Student: The target is prolyl aminopeptidase from Actinomycetes, possibly one domain of it: MSDEVRLRWVALGDTSRRPAVVLLHGGPGLPDYLGDVAPMVADLAPVYRYDQRGTGRSPWRGPHTFARHTDDLAALLDAWDVPEAVLTGHSYGTDLASRFCLRPLDSLAPQLALPLIRIEGAGHEPWLEQPAAVRTQLRRFVRSAVDA

The starting design is a 93-residue minibinder: SISFLLVHIRRRGGGLIASLGIMPEPGSSPEEAREAYEELAELLRAGLEEVRRRRREEEDEERREYLEEFERNVERMIADARASYLAFLEENQ

Where do they meet?

Tutor: The binder's first strand pairs with the target strand spanning Ala85 to Gly89. Its second strand lies near target Gln137, and its helices cover target Leu102. All structures and binding effects here are computed, not measured, and may be mistaken.

Student: Our reference, the best design so far, begins as that sequence. Binder Leu6 touches target Thr88, Leu138 and Phe141, and binder Phe70 touches target Leu102 and Pro104. Does a variant with phenylalanine in place of Leu6 and alanine in place of Phe70 enhance binding?

Tutor: No, it reduces predicted binding. Phe6 keeps the same partners, but Ala70 trades both of its own for target Leu105. Lost hydrophobic cover may be responsible.

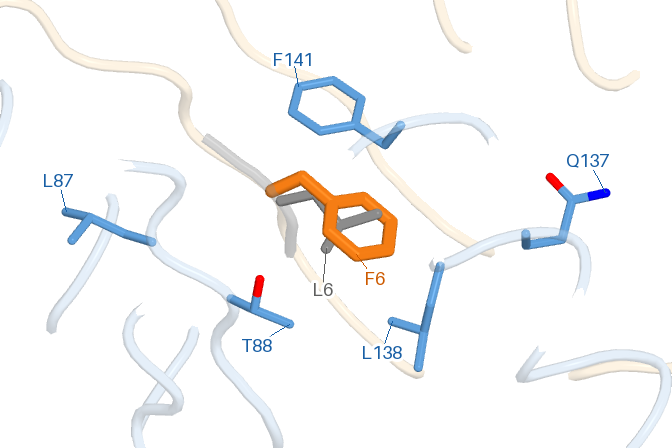
Phenylalanine (orange) in place of Leu6 (gray), with target residues including Thr88, Leu138 and Phe141 in blue. Throughout, dashed lines are the polar contacts of just the one model drawn; the text goes by what most predictions agree on, which may be fewer bonds.

Student: Binder Ile2 and Glu42 make no steady target contact. Is a variant with valine and aspartate in their respective places a stronger binder?

Tutor: No, it is predicted to be weaker. Neither replacement gains a partner, so the contacts don't explain this.

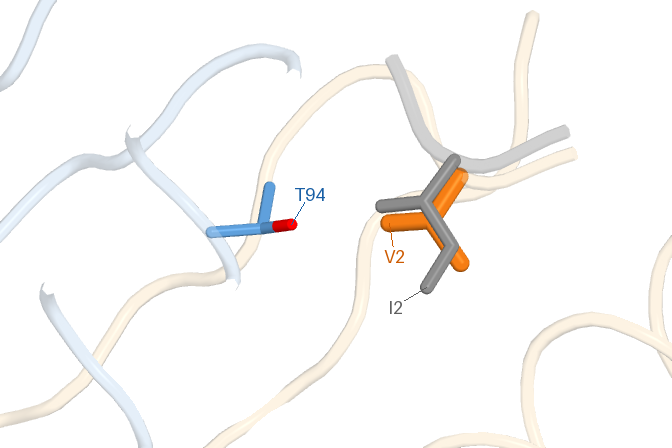
Valine in place of Ile2, near target Thr94.

Student: Binder Leu5 rests on target Thr94 and Ser98, while Leu40 and Tyr66 only graze the target. Are histidine, isoleucine and proline in their places affinity-enhancing or affinity-reducing?

Tutor: They are expected to be reducing, although His5 hydrogen-bonds to both target residues. Burying a polar ring may cost more than those bonds repay, and proline may disturb its helix.

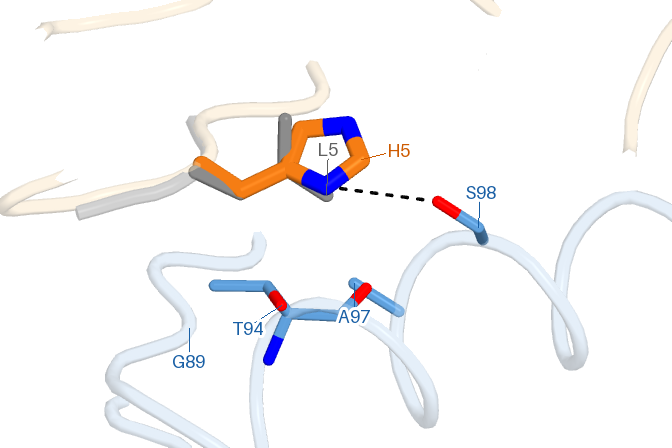
Histidine in place of Leu5, near target Thr94 and Ser98.

Student: Binder Met77 lies against target Cys101, and Arg63 has no steady partner. Does isoleucine in place of Met77, with serine in place of Arg63, weaken binding?

Tutor: Yes, in the prediction it does. Ile77 hardly reaches the cysteine, suggesting that methionine's length is useful.

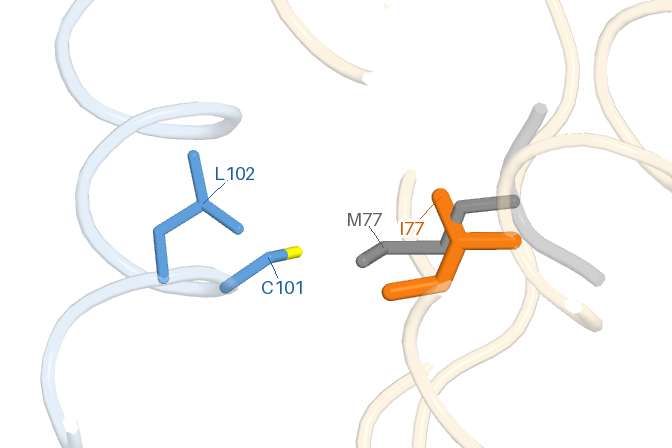
Isoleucine in place of Met77, near target Cys101 and Leu102.

Student: Say we put leucine in place of Val51, which lacks contacts, and glutamate in place of Phe70, which covers target Leu102 and Pro104. Gain, loss, or no real change?

Tutor: A predicted loss. Leu51 gains nothing, and Glu70 merely brushes target Cys101. A charge probably suits this nonpolar patch poorly.

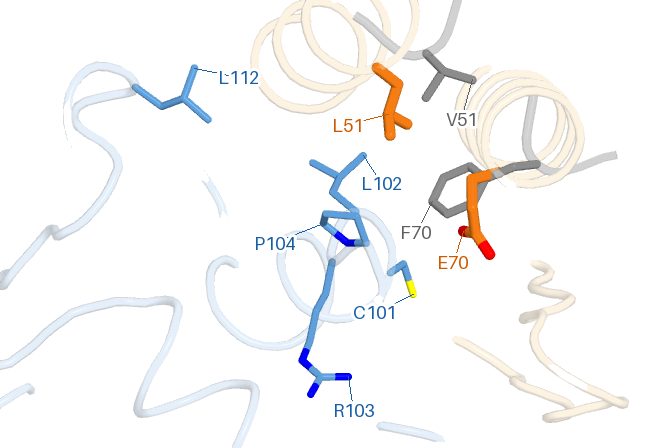
Glutamate in place of Phe70 and leucine in place of Val51, with target Leu102, Pro104 and Leu112.

Student: Binder Ile9 nestles among target Ala85, Leu87 and Phe100. Would serine in its place, with tryptophan in place of Met77 beside target Cys101, raise or lower binding?

Tutor: Lower it sharply, the prediction says. Ser9 keeps the backbone hydrogen bond to target Ala85 but loses all its packing, while Trp77 adds target Leu102. The emptied hydrophobic site is the likelier cause, though tryptophan's bulk may contribute.

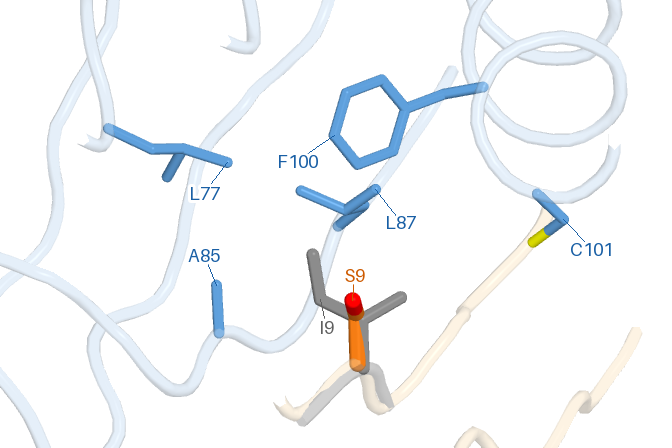
Serine in place of Ile9, near target Ala85, Leu87 and Phe100.

Student: Binder Gly21 just skims target Phe141. Does phenylalanine in its place, with isoleucine in place of the unengaged Val51, enhance binding?

Tutor: Yes, it enhances predicted binding, and this variant becomes the reference. Phe21 meets target Gln137 and Phe141, and Ile51 reaches target Leu105. Both add nonpolar contact, so either could be helping.

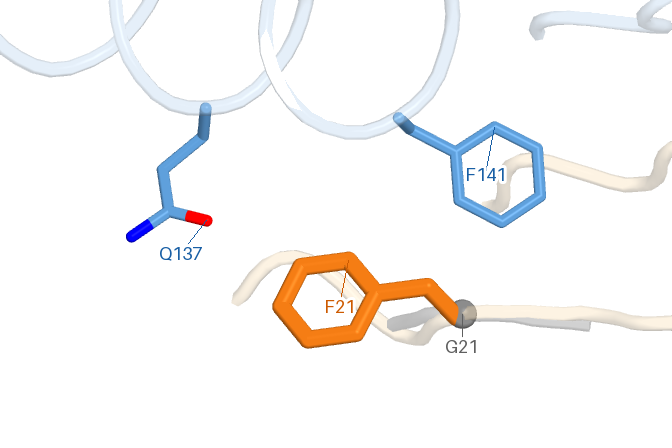
Phenylalanine in place of Gly21, near target Gln137 and Phe141.

Student: Take glutamate in place of Leu5, on target Thr94 and Ser98; phenylalanine in place of Ala18, without contacts; and tryptophan in place of Ile51, on target Leu105. Is that a stronger binder?

Tutor: No, it is modelled as weaker. Glu5 hydrogen-bonds to target Ser98, Phe18 touches target Cys101, and Trp51 moves to target Ala109 and the Leu102 backbone. As with histidine, burying a polar group at position 5 may be costly.

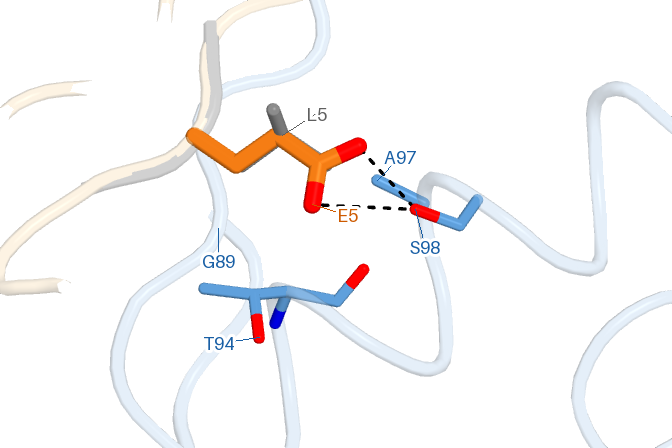
Glutamate in place of Leu5, near target Thr94 and Ser98.

Student: Binder Arg12 grazes target Pro83, while binder Leu44 and Phe70 share the patch around target Leu102. Are alanine, arginine and leucine in their places affinity-enhancing or affinity-reducing?

Tutor: They are expected to be strongly reducing. No reliable bound arrangement emerges, so there are no new contacts to read. Arginine in a hydrophobic position is one suspect.

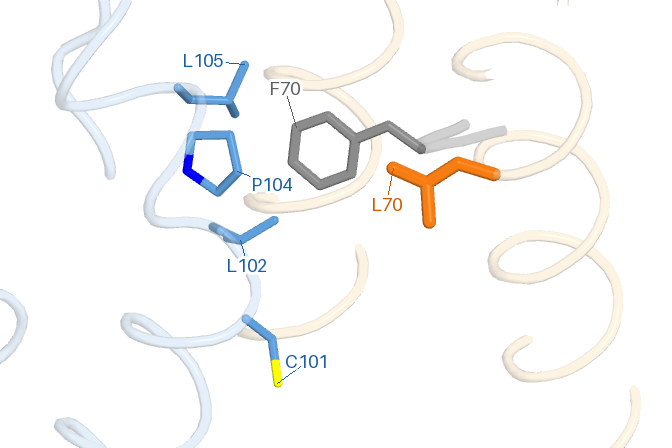
Leucine in place of Phe70, overlaid on the reference pose near target Leu102, Pro104 and Leu105.

Student: Binder Ser3 touches target Pro126, and binder Val7 touches target Cys101. Do glycine and isoleucine in their places weaken binding?

Tutor: No, they strengthen predicted binding, and both enter the reference. Gly3 makes only faint contact. Ile7 keeps its backbone bond to target Leu87 and adds target Ala97, so its extra carbon plausibly fills a gap, though neither change is tested alone.

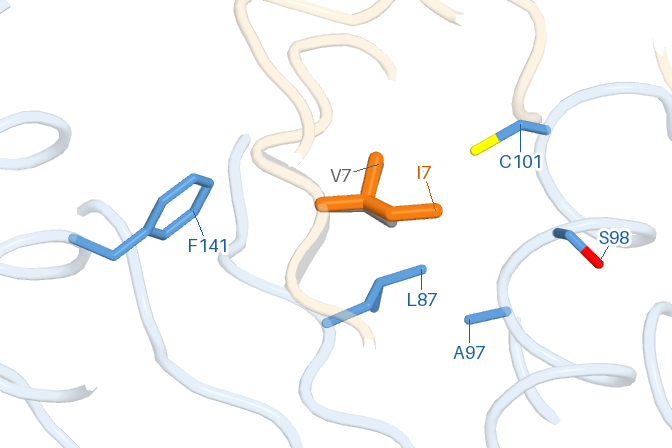
Isoleucine in place of Val7, near target Leu87, Ala97 and Cys101.

Student: Binder Arg10 forms a salt bridge with target Glu84, Arg11 a backbone bond with target Pro83, and Phe70 covers target Leu102, Pro104 and Leu105. Say we put lysine, asparagine and tryptophan in their places. Gain, loss, or no real change?

Tutor: A computed loss. All those interactions survive, leaving the cause unclear.

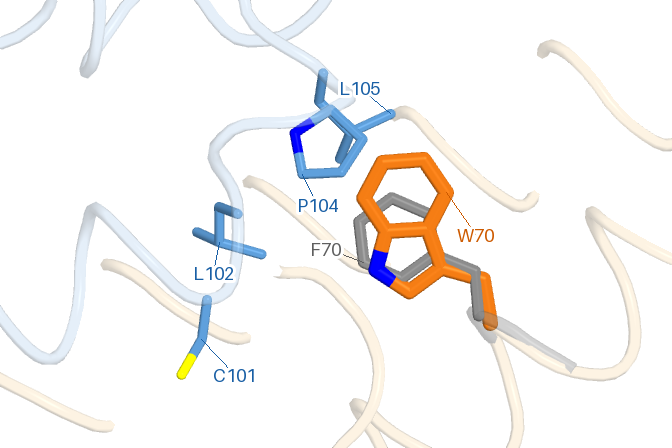
Tryptophan in place of Phe70, near target Leu102, Pro104 and Leu105.

Student: Binder Ser19, Phe21 and Met23 line the target helix from Val134 to Phe141. Would phenylalanine, methionine and tyrosine in their places raise or lower binding?

Tutor: They are expected to lower it greatly. The binder shifts, and all three leave that helix for target Leu116 to Arg118. The new shapes probably fit the original surface poorly.

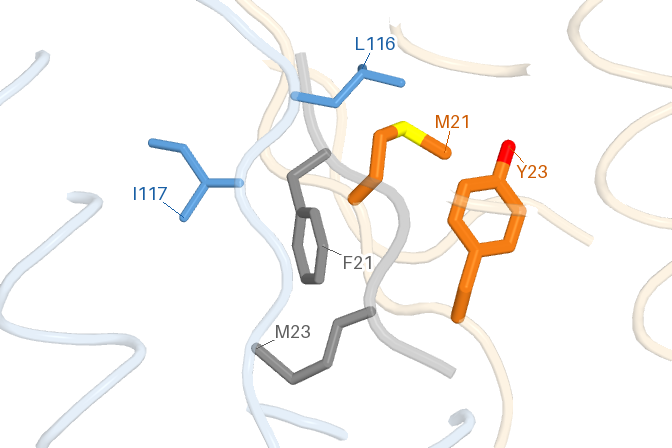
Tyrosine in place of Met23 and methionine in place of Phe21, near target Leu116 and Ile117, with the reference overlaid on the new pose.

Student: Does isoleucine in place of Leu16, currently without contacts, plus tryptophan in place of Phe70 on the target's Leu102 patch, enhance binding?

Tutor: No, it reduces modelled binding. Trp70 keeps the same partners, but binder Arg10 loses its salt bridge. Both Trp70 variants fare worse, hinting that the larger ring is unhelpful.

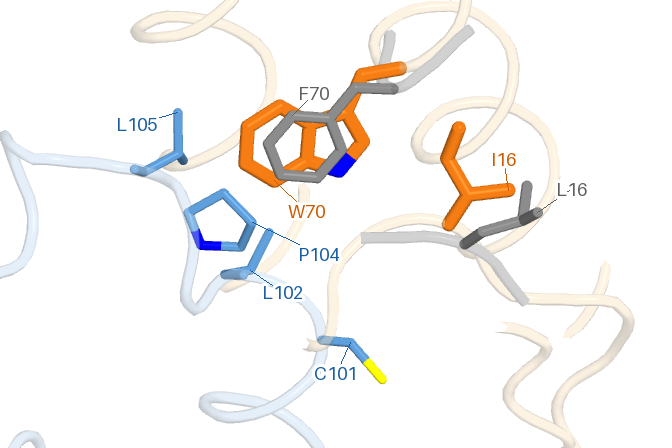
Tryptophan in place of Phe70 and isoleucine in place of Leu16, with target Cys101, Leu102 and Pro104.

Student: Binder Gly14 brushes target Phe100, Cys101 and Pro104, and binder Glu39 sits near the similarly charged target Asp95. Is a variant with asparagine and serine in their places stronger?

Tutor: No, it is predicted to bind about as well, so the reference stays. Asn14 has no steady contact, and Ser39 grazes target Ile117. The repulsion goes, but so does binder Arg12's salt bridge to target Asp78, perhaps cancelling any benefit.

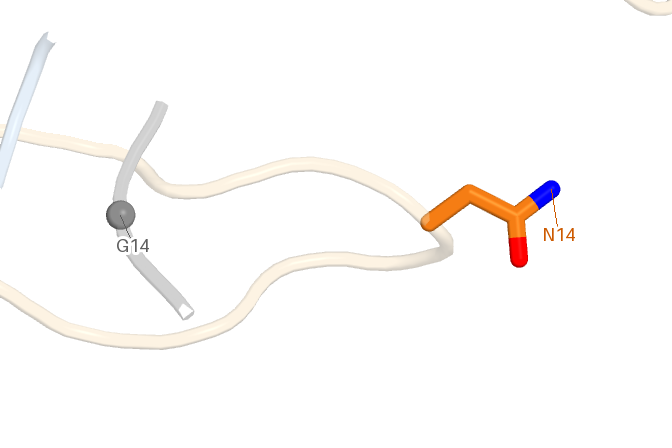
Asparagine in place of Gly14, with the reference overlaid on the new pose and no target residue close enough to draw.

Student: Binder Pro24 and Arg55 lack steady contacts. Would phenylalanine and lysine in their places, with serine in place of Glu39 near target Asp95, raise or lower binding?

Tutor: Raise it, by prediction, and all three are kept. None contacts the target steadily, but the like-charge pairing disappears and binder Arg11 takes over the bridge to target Asp78. Reduced repulsion may help, although Ser39 brings no net gain alongside Asn14.

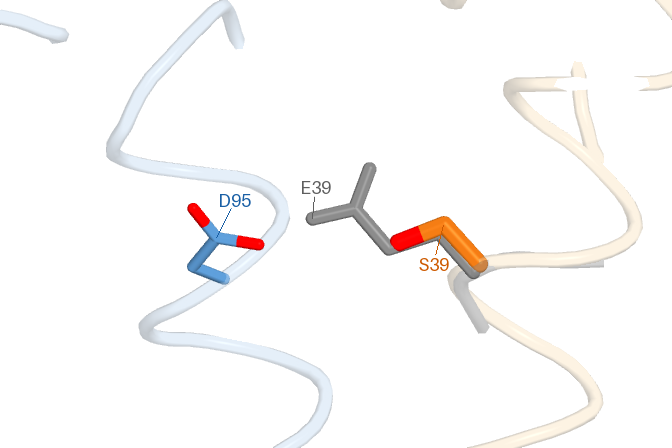
Serine in place of Glu39, near target Asp95.

Student: Which design is best overall?

Tutor: That last variant, predicted to bind far better than the start. It carries Gly3, Ile7, Phe21, Phe24, Ser39, Ile51 and Lys55: SIGFLLIHIRRRGGGLIASLFIMFEPGSSPEEAREAYESLAELLRAGLEEIRRRKREEEDEERREYLEEFERNVERMIADARASYLAFLEENQ

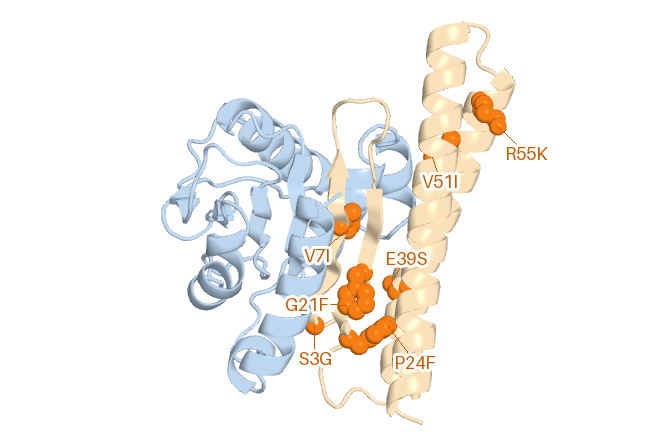
The final complex, with the target pale blue, the binder pale orange and the changed side chains as orange spheres.

Student: What does this target want from a binder?

Tutor: The predictions favor a paired strand with hydrophobic side chains at binder Phe4, Leu5, Leu6, Ile7 and Ile9, followed by Arg10 and Arg11 facing target Glu84 and Asp78. They favor aromatic Phe21 and flexible Met23 along the target's Gln137 helix, nonpolar Ile51 and Phe70 around target Leu105, and a long Met77 reaching target Cys101.

Since the changes come in groups, the warnings are inferences: avoid polar residues at binder positions 5 and 9, replacing Phe70, reshaping positions 19, 21 and 23 together, and possibly an acid beside target Asp95.